# Mutating a nanobody against a bacterial polyketide cyclase family protein

The target was a bacterial protein of the polyketide cyclase / dehydrase and lipid transport family, or possibly one domain of it. Its binding site was a largely hydrophobic surface assembled from helices, strands and loops, with some polar side chains among them.

Target sequence: MSKQLSAHVGIAATPERVWEVLTDLAAYPEWNPFIVRAEGAVGPGRRLTLTMQPVGGRAMTMRPRLIEVDAGRVLRWRGRLVMPGLMDAEHTFALQPQAGGTRLVQSETFRGILVPFVAASLDRSTLPAFAAMNEALKRRAEEPARTGAVAAGGTGSGTP

Starting nanobody: QVQLQESGGGLVQAGGSLRLSCAASGSIDDDTVVGWYRQAPGKLRELVAAILPRNYLLYADSVKGRFTISRDNAKNTVYLQMNSLKAEDTAVYYCNALENEGAFFYQYWGQGTQVTVSS

In silico complex, binder last:
Amino acid sequence: MSKQLSAHVGIAATPERVWEVLTDLAAYPEWNPFIVRAEGAVGPGRRLTLTMQPVGGRAMTMRPRLIEVDAGRVLRWRGRLVMPGLMDAEHTFALQPQAGGTRLVQSETFRGILVPFVAASLDRSTLPAFAAMNEALKRRAEEPARTGAVAAGGTGSGTP
Amino acid sequence: QVQLQESGGGLVQAGGSLRLSCAASGSIDDDTVVGWYRQAPGKLRELVAAILPRNYLLYADSVKGRFTISRDNAKNTVYLQMNSLKAEDTAVYYCNALENEGAFFYQYWGQGTQVTVSS
Repeated sequence: MSKQLSAHVGIAATPERVWEVLTDLAAYPEWNPFIVRAEGAVGPGRRLTLTMQPVGGRAMTMRPRLIEVDAGRVLRWRGRLVMPGLMDAEHTFALQPQAGGTRLVQSETFRGILVPFVAASLDRSTLPAFAAMNEALKRRAEEPARTGAVAAGGTGSGTP
Repeated sequence: QVQLQESGGGLVQAGGSLRLSCAASGSIDDDTVVGWYRQAPGKLRELVAAILPRNYLLYADSVKGRFTISRDNAKNTVYLQMNSLKAEDTAVYYCNALENEGAFFYQYWGQGTQVTVSS
């Protein structure tokens, strides 16, 4: 049994800028309302350590494995939510160039026997968290370059 | 937080019966998934039986018709009745509870109870 959640947002920033924000794991506590801490190396096959903070819930640490890292296009990881066969998940951030910036699609596919029993809770609490994360990422990516951290690597807000 | 304590394991002859109990020291409600897992020497831990939300029962194929999972919410206890025991049922049996919010599952495990089935 499977279920997919998907949320999208238009971002007035290049895919490269959005990718920079998305993969700057050390900065997640500054902007990300759902993944409040992220650690690890960003590369295929590498394992991340993510601290998740659901609204009104307890913090939880997950260690998903990156299965696709295509710079400026796709960040995808896979994690087992409980014992095998009960519930697994594959999370994807897809960046698509569009007029005026980037279309970000955040999606997750859940598989396992528990899916029918948690589907309403996924819609009620998990999908809004994706939407909130999308809006926070949008705000961060659209911000001007920070004072004292002059535009690094030729990226930034405003004219070059 | 939920603390789980298994009891009722022991040595039994093939064809015999045992009843395992799992006492919970925290709140368990009807939406909490509860179950039994087992791990034999040199093998991975495997699901034996679970009570899913809405009282749906799940059994591993290897135990269907021989094992029965049940719960007594007034006693905050989960049971596994094991009949027609076989040598391959020899394992450490673990009680498990899952609490769920959205995509988050909070797992609680007991320390396990040994079941040994002799021929």

Residues are numbered sequentially along each chain, without an antibody numbering scheme. All structures and outcomes here came from a structural model and, however plausible, remain untested by experiment.

The nanobody initially laid its CDR3 loop across the site, while CDR2 met target Ile113 and Phe117 and the framework touched target Met83. Each mutant was made from, and compared with, the best design so far, called the reference. Mutations were always in the nanobody.

## 1. Leu58→Phe + Gly102→Ser

This pair was predicted to be harmless, but no improvement. In CDR2, Phe58 rested on target Ile113 as leucine had. In CDR3, the backbone hydrogen bond from position 102 moved from target Ser121 to Ser125, and neighboring contacts were reshuffled. The starting design remained the reference.

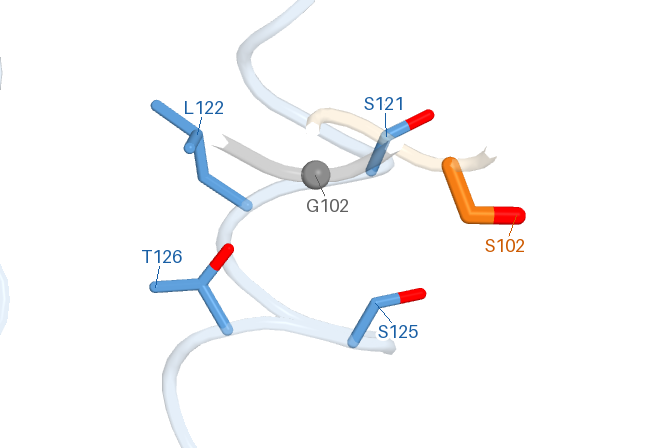
Gly102→Ser near target Ser121 and Ser125, with the old side chain gray, the new one orange and target residues blue. The close-ups each come from a single predicted structure, whose polar contacts are dashed; only those that persist from model to model count as bonds in the text.

## 2. Leu98→Phe

Leu98→Phe was expected to leave affinity about the same and was not kept. The larger CDR3 side chain still touched target Val82 and also reached Leu114. However, the nanobody's Phe105 lost Leu114, so one ring may simply have taken over another's contact.

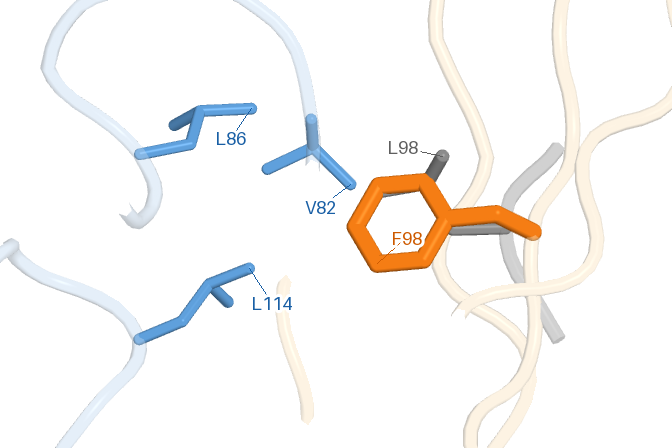
Leu98→Phe beside target Val82, Leu86 and Leu114.

## 3. Leu98→Ile + Ala103→Met

Together, these CDR3 mutations were predicted to boost binding, and the mutant became the reference. Ile98 only grazed the target, whereas leucine had rested on Val82. Ala103 had touched target Phe110; methionine instead reached Phe34, Thr126 and Phe130, and its backbone hydrogen bond moved from Thr126 to Ser125. A long, flexible, nonpolar side chain plausibly suited this aromatic pocket, although neither mutation was tested alone.

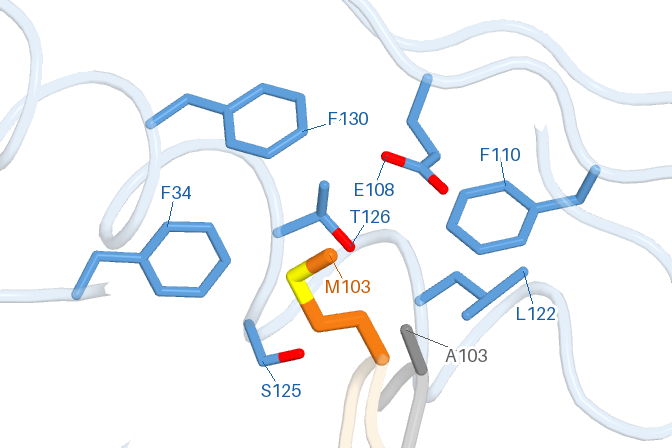
Ala103→Met among target Phe34, Phe110, Thr126 and Phe130.

## 4. Leu58→Trp + Glu99→Asp

This mutant was a poorer predicted binder and was set aside. Trp58 kept the contact with target Ile113. In CDR3, Glu99 had formed a salt bridge with target Arg58, but aspartate found no steady partner. It carried the same charge on a shorter arm, so lost reach was a possible cause, though the tryptophan could also have contributed.

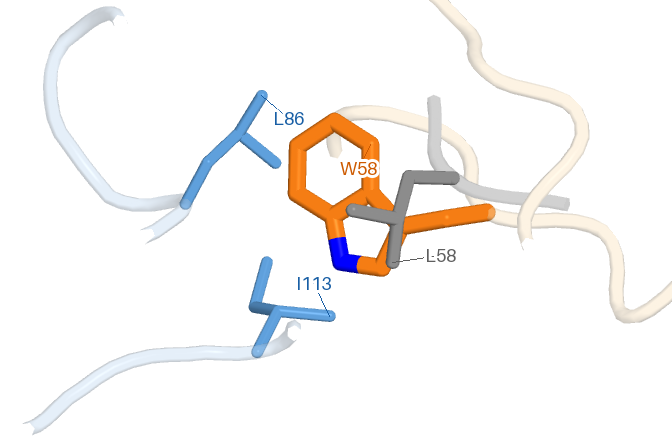
Leu58→Trp near target Leu86 and Ile113.

## 5. Phe104→Ile

By the model, Phe104→Ile left binding about as likely as before. Isoleucine covered the same target residues as the ring had: Phe34, Met52, Pro54 and Met60. This CDR3 position apparently did not need an aromatic side chain. The reference stood.

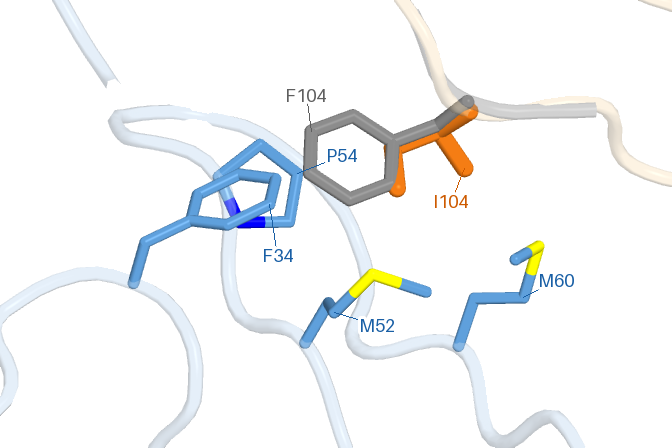
Phe104→Ile against target Phe34, Met52, Pro54 and Met60.

## 6. Tyr106→Trp

Tyr106→Trp was expected to enhance affinity and was carried forward. In CDR3, tyrosine had lain against target Arg58 and Met60 and hydrogen-bonded to the Arg58 backbone. Tryptophan gave up Met60, kept both interactions with Arg58 and added a hydrogen bond to the backbone of target Ala59. A broad ring suits an arginine neighbor, and a firmer hold on this loop may have outweighed hydrogen bonds lost elsewhere.

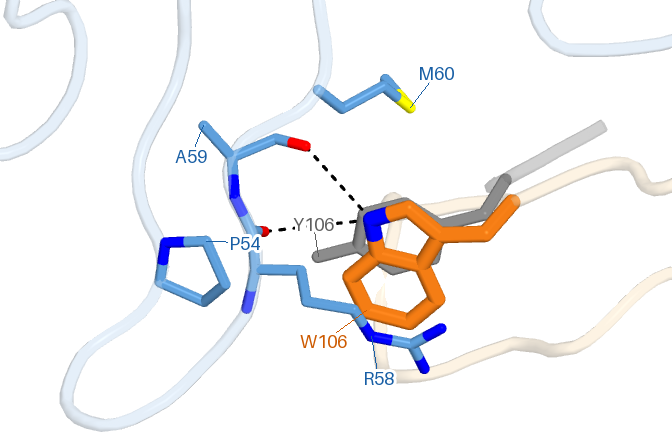
Tyr106→Trp beside target Arg58, Ala59 and Met60.

## 7. Asn100→Trp + Phe104→Ile

The combination was predicted to be helpful and became the new reference. In CDR3, Asn100 had touched target Val118, and tryptophan extended that contact to Phe117, covering more of a hydrophobic helix. Ile104 traded target Gln53 for Phe34. Since Phe104→Ile had been neutral alone, tryptophan was the likelier source of the gain, but that earlier test used a different reference.

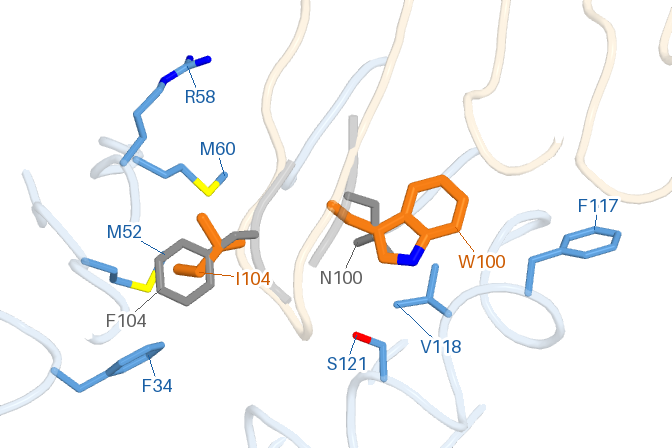
Asn100→Trp and Phe104→Ile with target Phe34, Met52, Met60, Phe117 and Val118.

## 8. Gly102→Phe

Gly102→Phe was predicted to diminish binding sharply and was discarded. The ring touched target Pro54 and Ser125, but the backbone hydrogen bond to Ser121 disappeared. The nanobody's Trp100 also lost target Phe117, and its Met103 lost Phe34 and Met52. Because serine had been tolerated here, bulk seemed the likely problem, perhaps by unseating the loop.

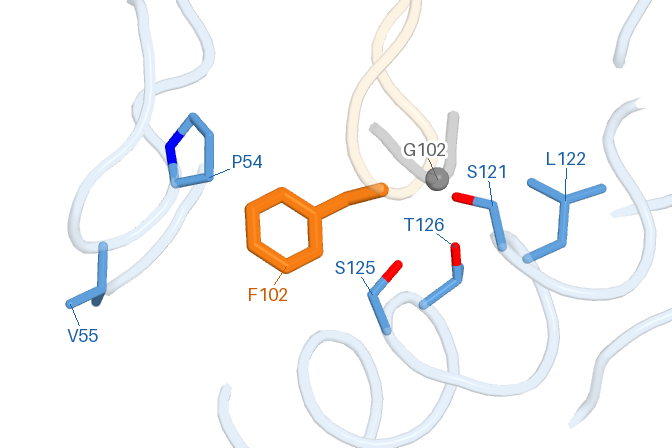
Gly102→Phe near target Pro54, Ser121 and Ser125.

## 9. Met103→Leu + Ile104→Tyr

This mutant was far less likely to bind, by the model, and was dropped. In the reference, Met103 by now reached target Phe34, Met52, Leu81, Glu108, Phe110, Thr126 and Phe130. Leucine touched only Phe34 and Ser125, while Tyr104 kept isoleucine's partners. The shorter, branched leucine may have fitted the pocket poorly, although a cost from tyrosine's hydroxyl could not be excluded.

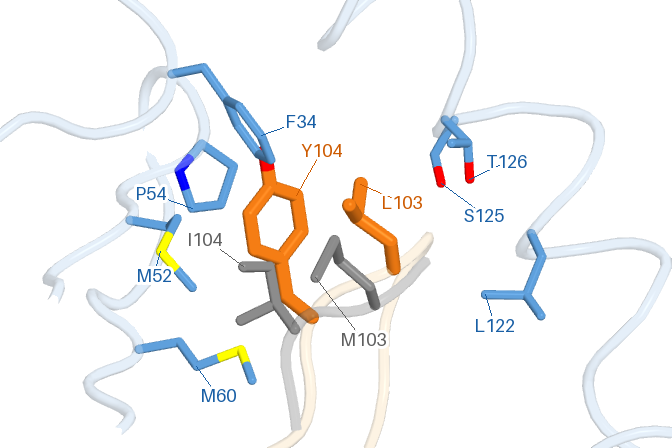
Met103→Leu and Ile104→Tyr with target Phe34, Met52, Pro54, Met60 and Ser125.

## 10. Tyr56→Val + Ile104→Val

Shrinking both side chains was predicted to be harmless, with no gain to justify a new reference. In CDR2, Val56 still met target Phe117. Val104 lost target Met52 but held Phe34, Pro54 and Met60, suggesting that a small hydrophobic group sufficed there.

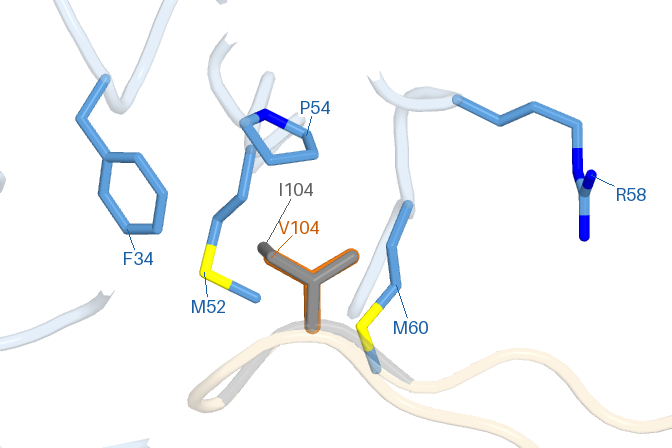
Ile104→Val against target Phe34, Met52, Pro54 and Met60.

## 11. Gly102→Phe + Gln107→Asn

These mutations were expected to reduce affinity greatly and were not retained. The nanobody shifted on the target, and Phe102 hydrogen-bonded through its backbone to target Ser125 instead of Ser121. In CDR3, Gln107 had rested on target Val82, which the shorter asparagine only brushed. Phe102 alone had already caused a large predicted loss, leaving asparagine's share unclear.

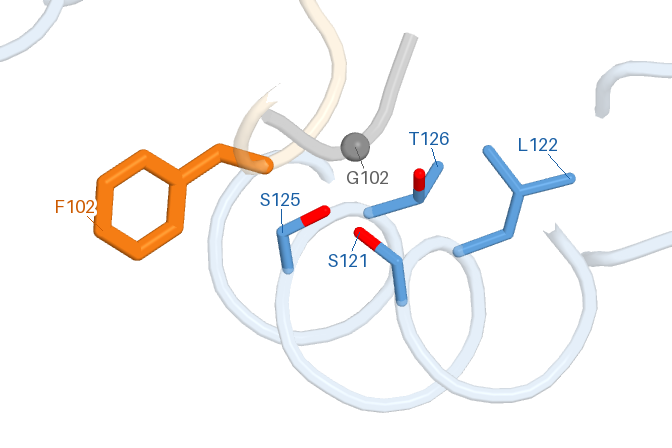
Gly102→Phe beside target Ser121, Leu122, Ser125 and Thr126.

## 12. Phe105→Ser

Phe105→Ser was predicted to be very harmful, so the reference stayed. This CDR3 ring had nestled among target Met60, Leu81, Val82, Met87 and Val118. Serine offered only a hydrogen bond to the Leu81 backbone. The nanobody's Trp100 picked up Val82 and Met87 while losing Phe117, which apparently could not compensate for the missing hydrophobic anchor.

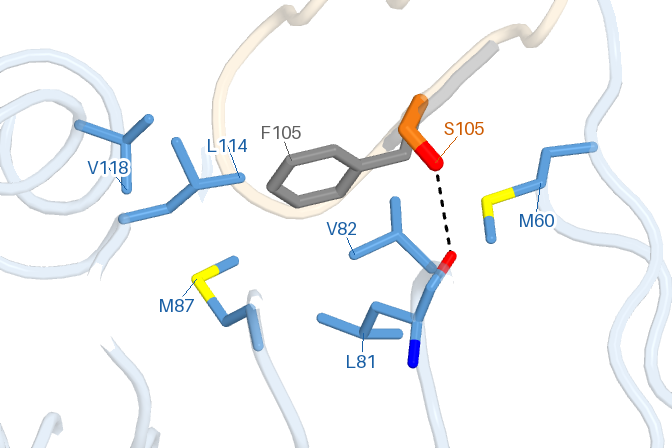
Phe105→Ser among target Met60, Leu81, Val82, Met87 and Val118.

## 13. Pro53→Tyr + Met103→Gln

The result was a much poorer predicted binder, and it was not kept. In CDR2, Tyr53 touched target Phe117 as proline had. Gln103 hydrogen-bonded to target Glu108 but lost methionine's contacts with Met52, Leu81 and Phe130. Burying an amide in a mostly nonpolar pocket may have been costly, though replacing the rigid proline could also have mattered.

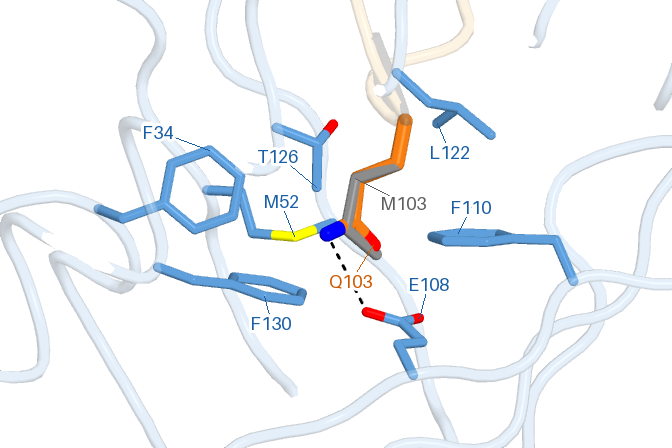
Met103→Gln among target Phe34, Glu108, Phe110 and Phe130.

## 14. Phe105→Trp + Gln107→Trp

This pair was predicted to diminish binding severely and was rejected. Trp105 held target Leu81, Met87 and Val118 but lost Met60 and Val82. Trp107 covered those residues and Leu81, where glutamine had touched only Val82. The contacts alone did not explain so large a drop, though the bulky rings may have crowded the loop.

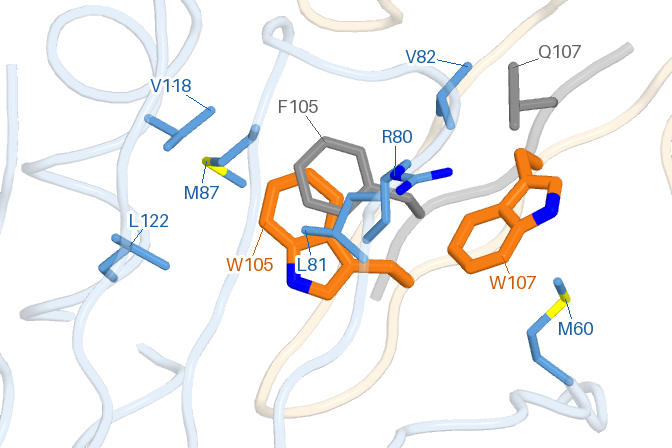
Phe105→Trp and Gln107→Trp near target Met60, Leu81, Val82 and Met87.

## 15. Gly102→Leu + Phe105→Tyr

By the model, this mutant was much less likely to bind, and the reference was unchanged. No reliable bound arrangement emerged, so the new contacts could not be read. Leucine added bulk at position 102, and tyrosine added a hydroxyl to a ring that had sat among hydrophobic residues. Either could have been responsible.

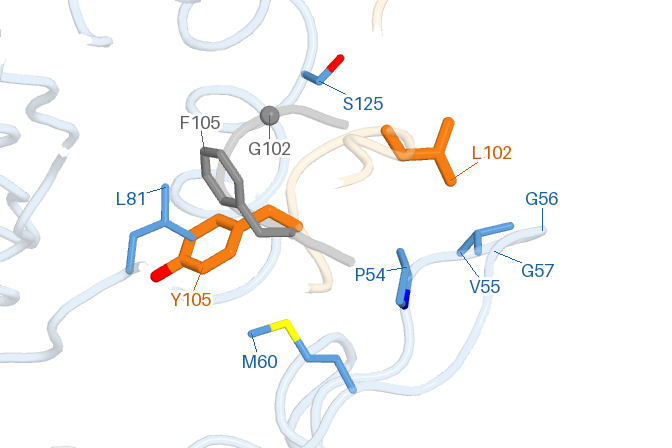
Gly102→Leu and Phe105→Tyr with target Pro54, Met60, Leu81 and Ser125.

## The resulting design

The best design was mutant 7, carrying Leu98→Ile + Asn100→Trp + Ala103→Met + Phe104→Ile + Tyr106→Trp. It was a far better predicted binder than the starting nanobody, and its interface was modelled with confidence.

Final nanobody: QVQLQESGGGLVQAGGSLRLSCAASGSIDDDTVVGWYRQAPGKLRELVAAILPRNYLLYADSVKGRFTISRDNAKNTVYLQMNSLKAEDTAVYYCNAIEWEGMIFWQYWGQGTQVTVSS

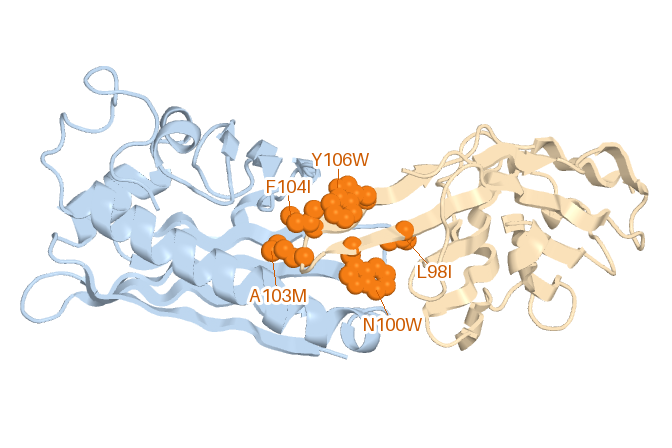
The final complex, with the target pale blue, the nanobody pale orange and side chains that differ from the start as orange spheres.

## What the predictions favored

CDR3 carried most of the interface. The predictions favored a long, unbranched, nonpolar methionine at 103, in the pocket lined by target Phe34, Phe110 and Phe130, and phenylalanine at 105, against target Leu81, Val82 and Met87. They favored tryptophan at 106, along the target's Arg58 loop, and probably at 100, over target Phe117 and Val118. Position 104 accepted hydrophobic side chains from valine to phenylalanine. CDR2 supplied supporting contacts with target Ile113 and Phe117, and changes there brought no evident gain.

The predictions argued against bulk at 102, where glycine or serine fitted, and against serine at 105. More tentatively, since these changes came in pairs, they disfavored leucine or glutamine at 103, larger rings at 105, shortening Glu99 and replacing Gln107.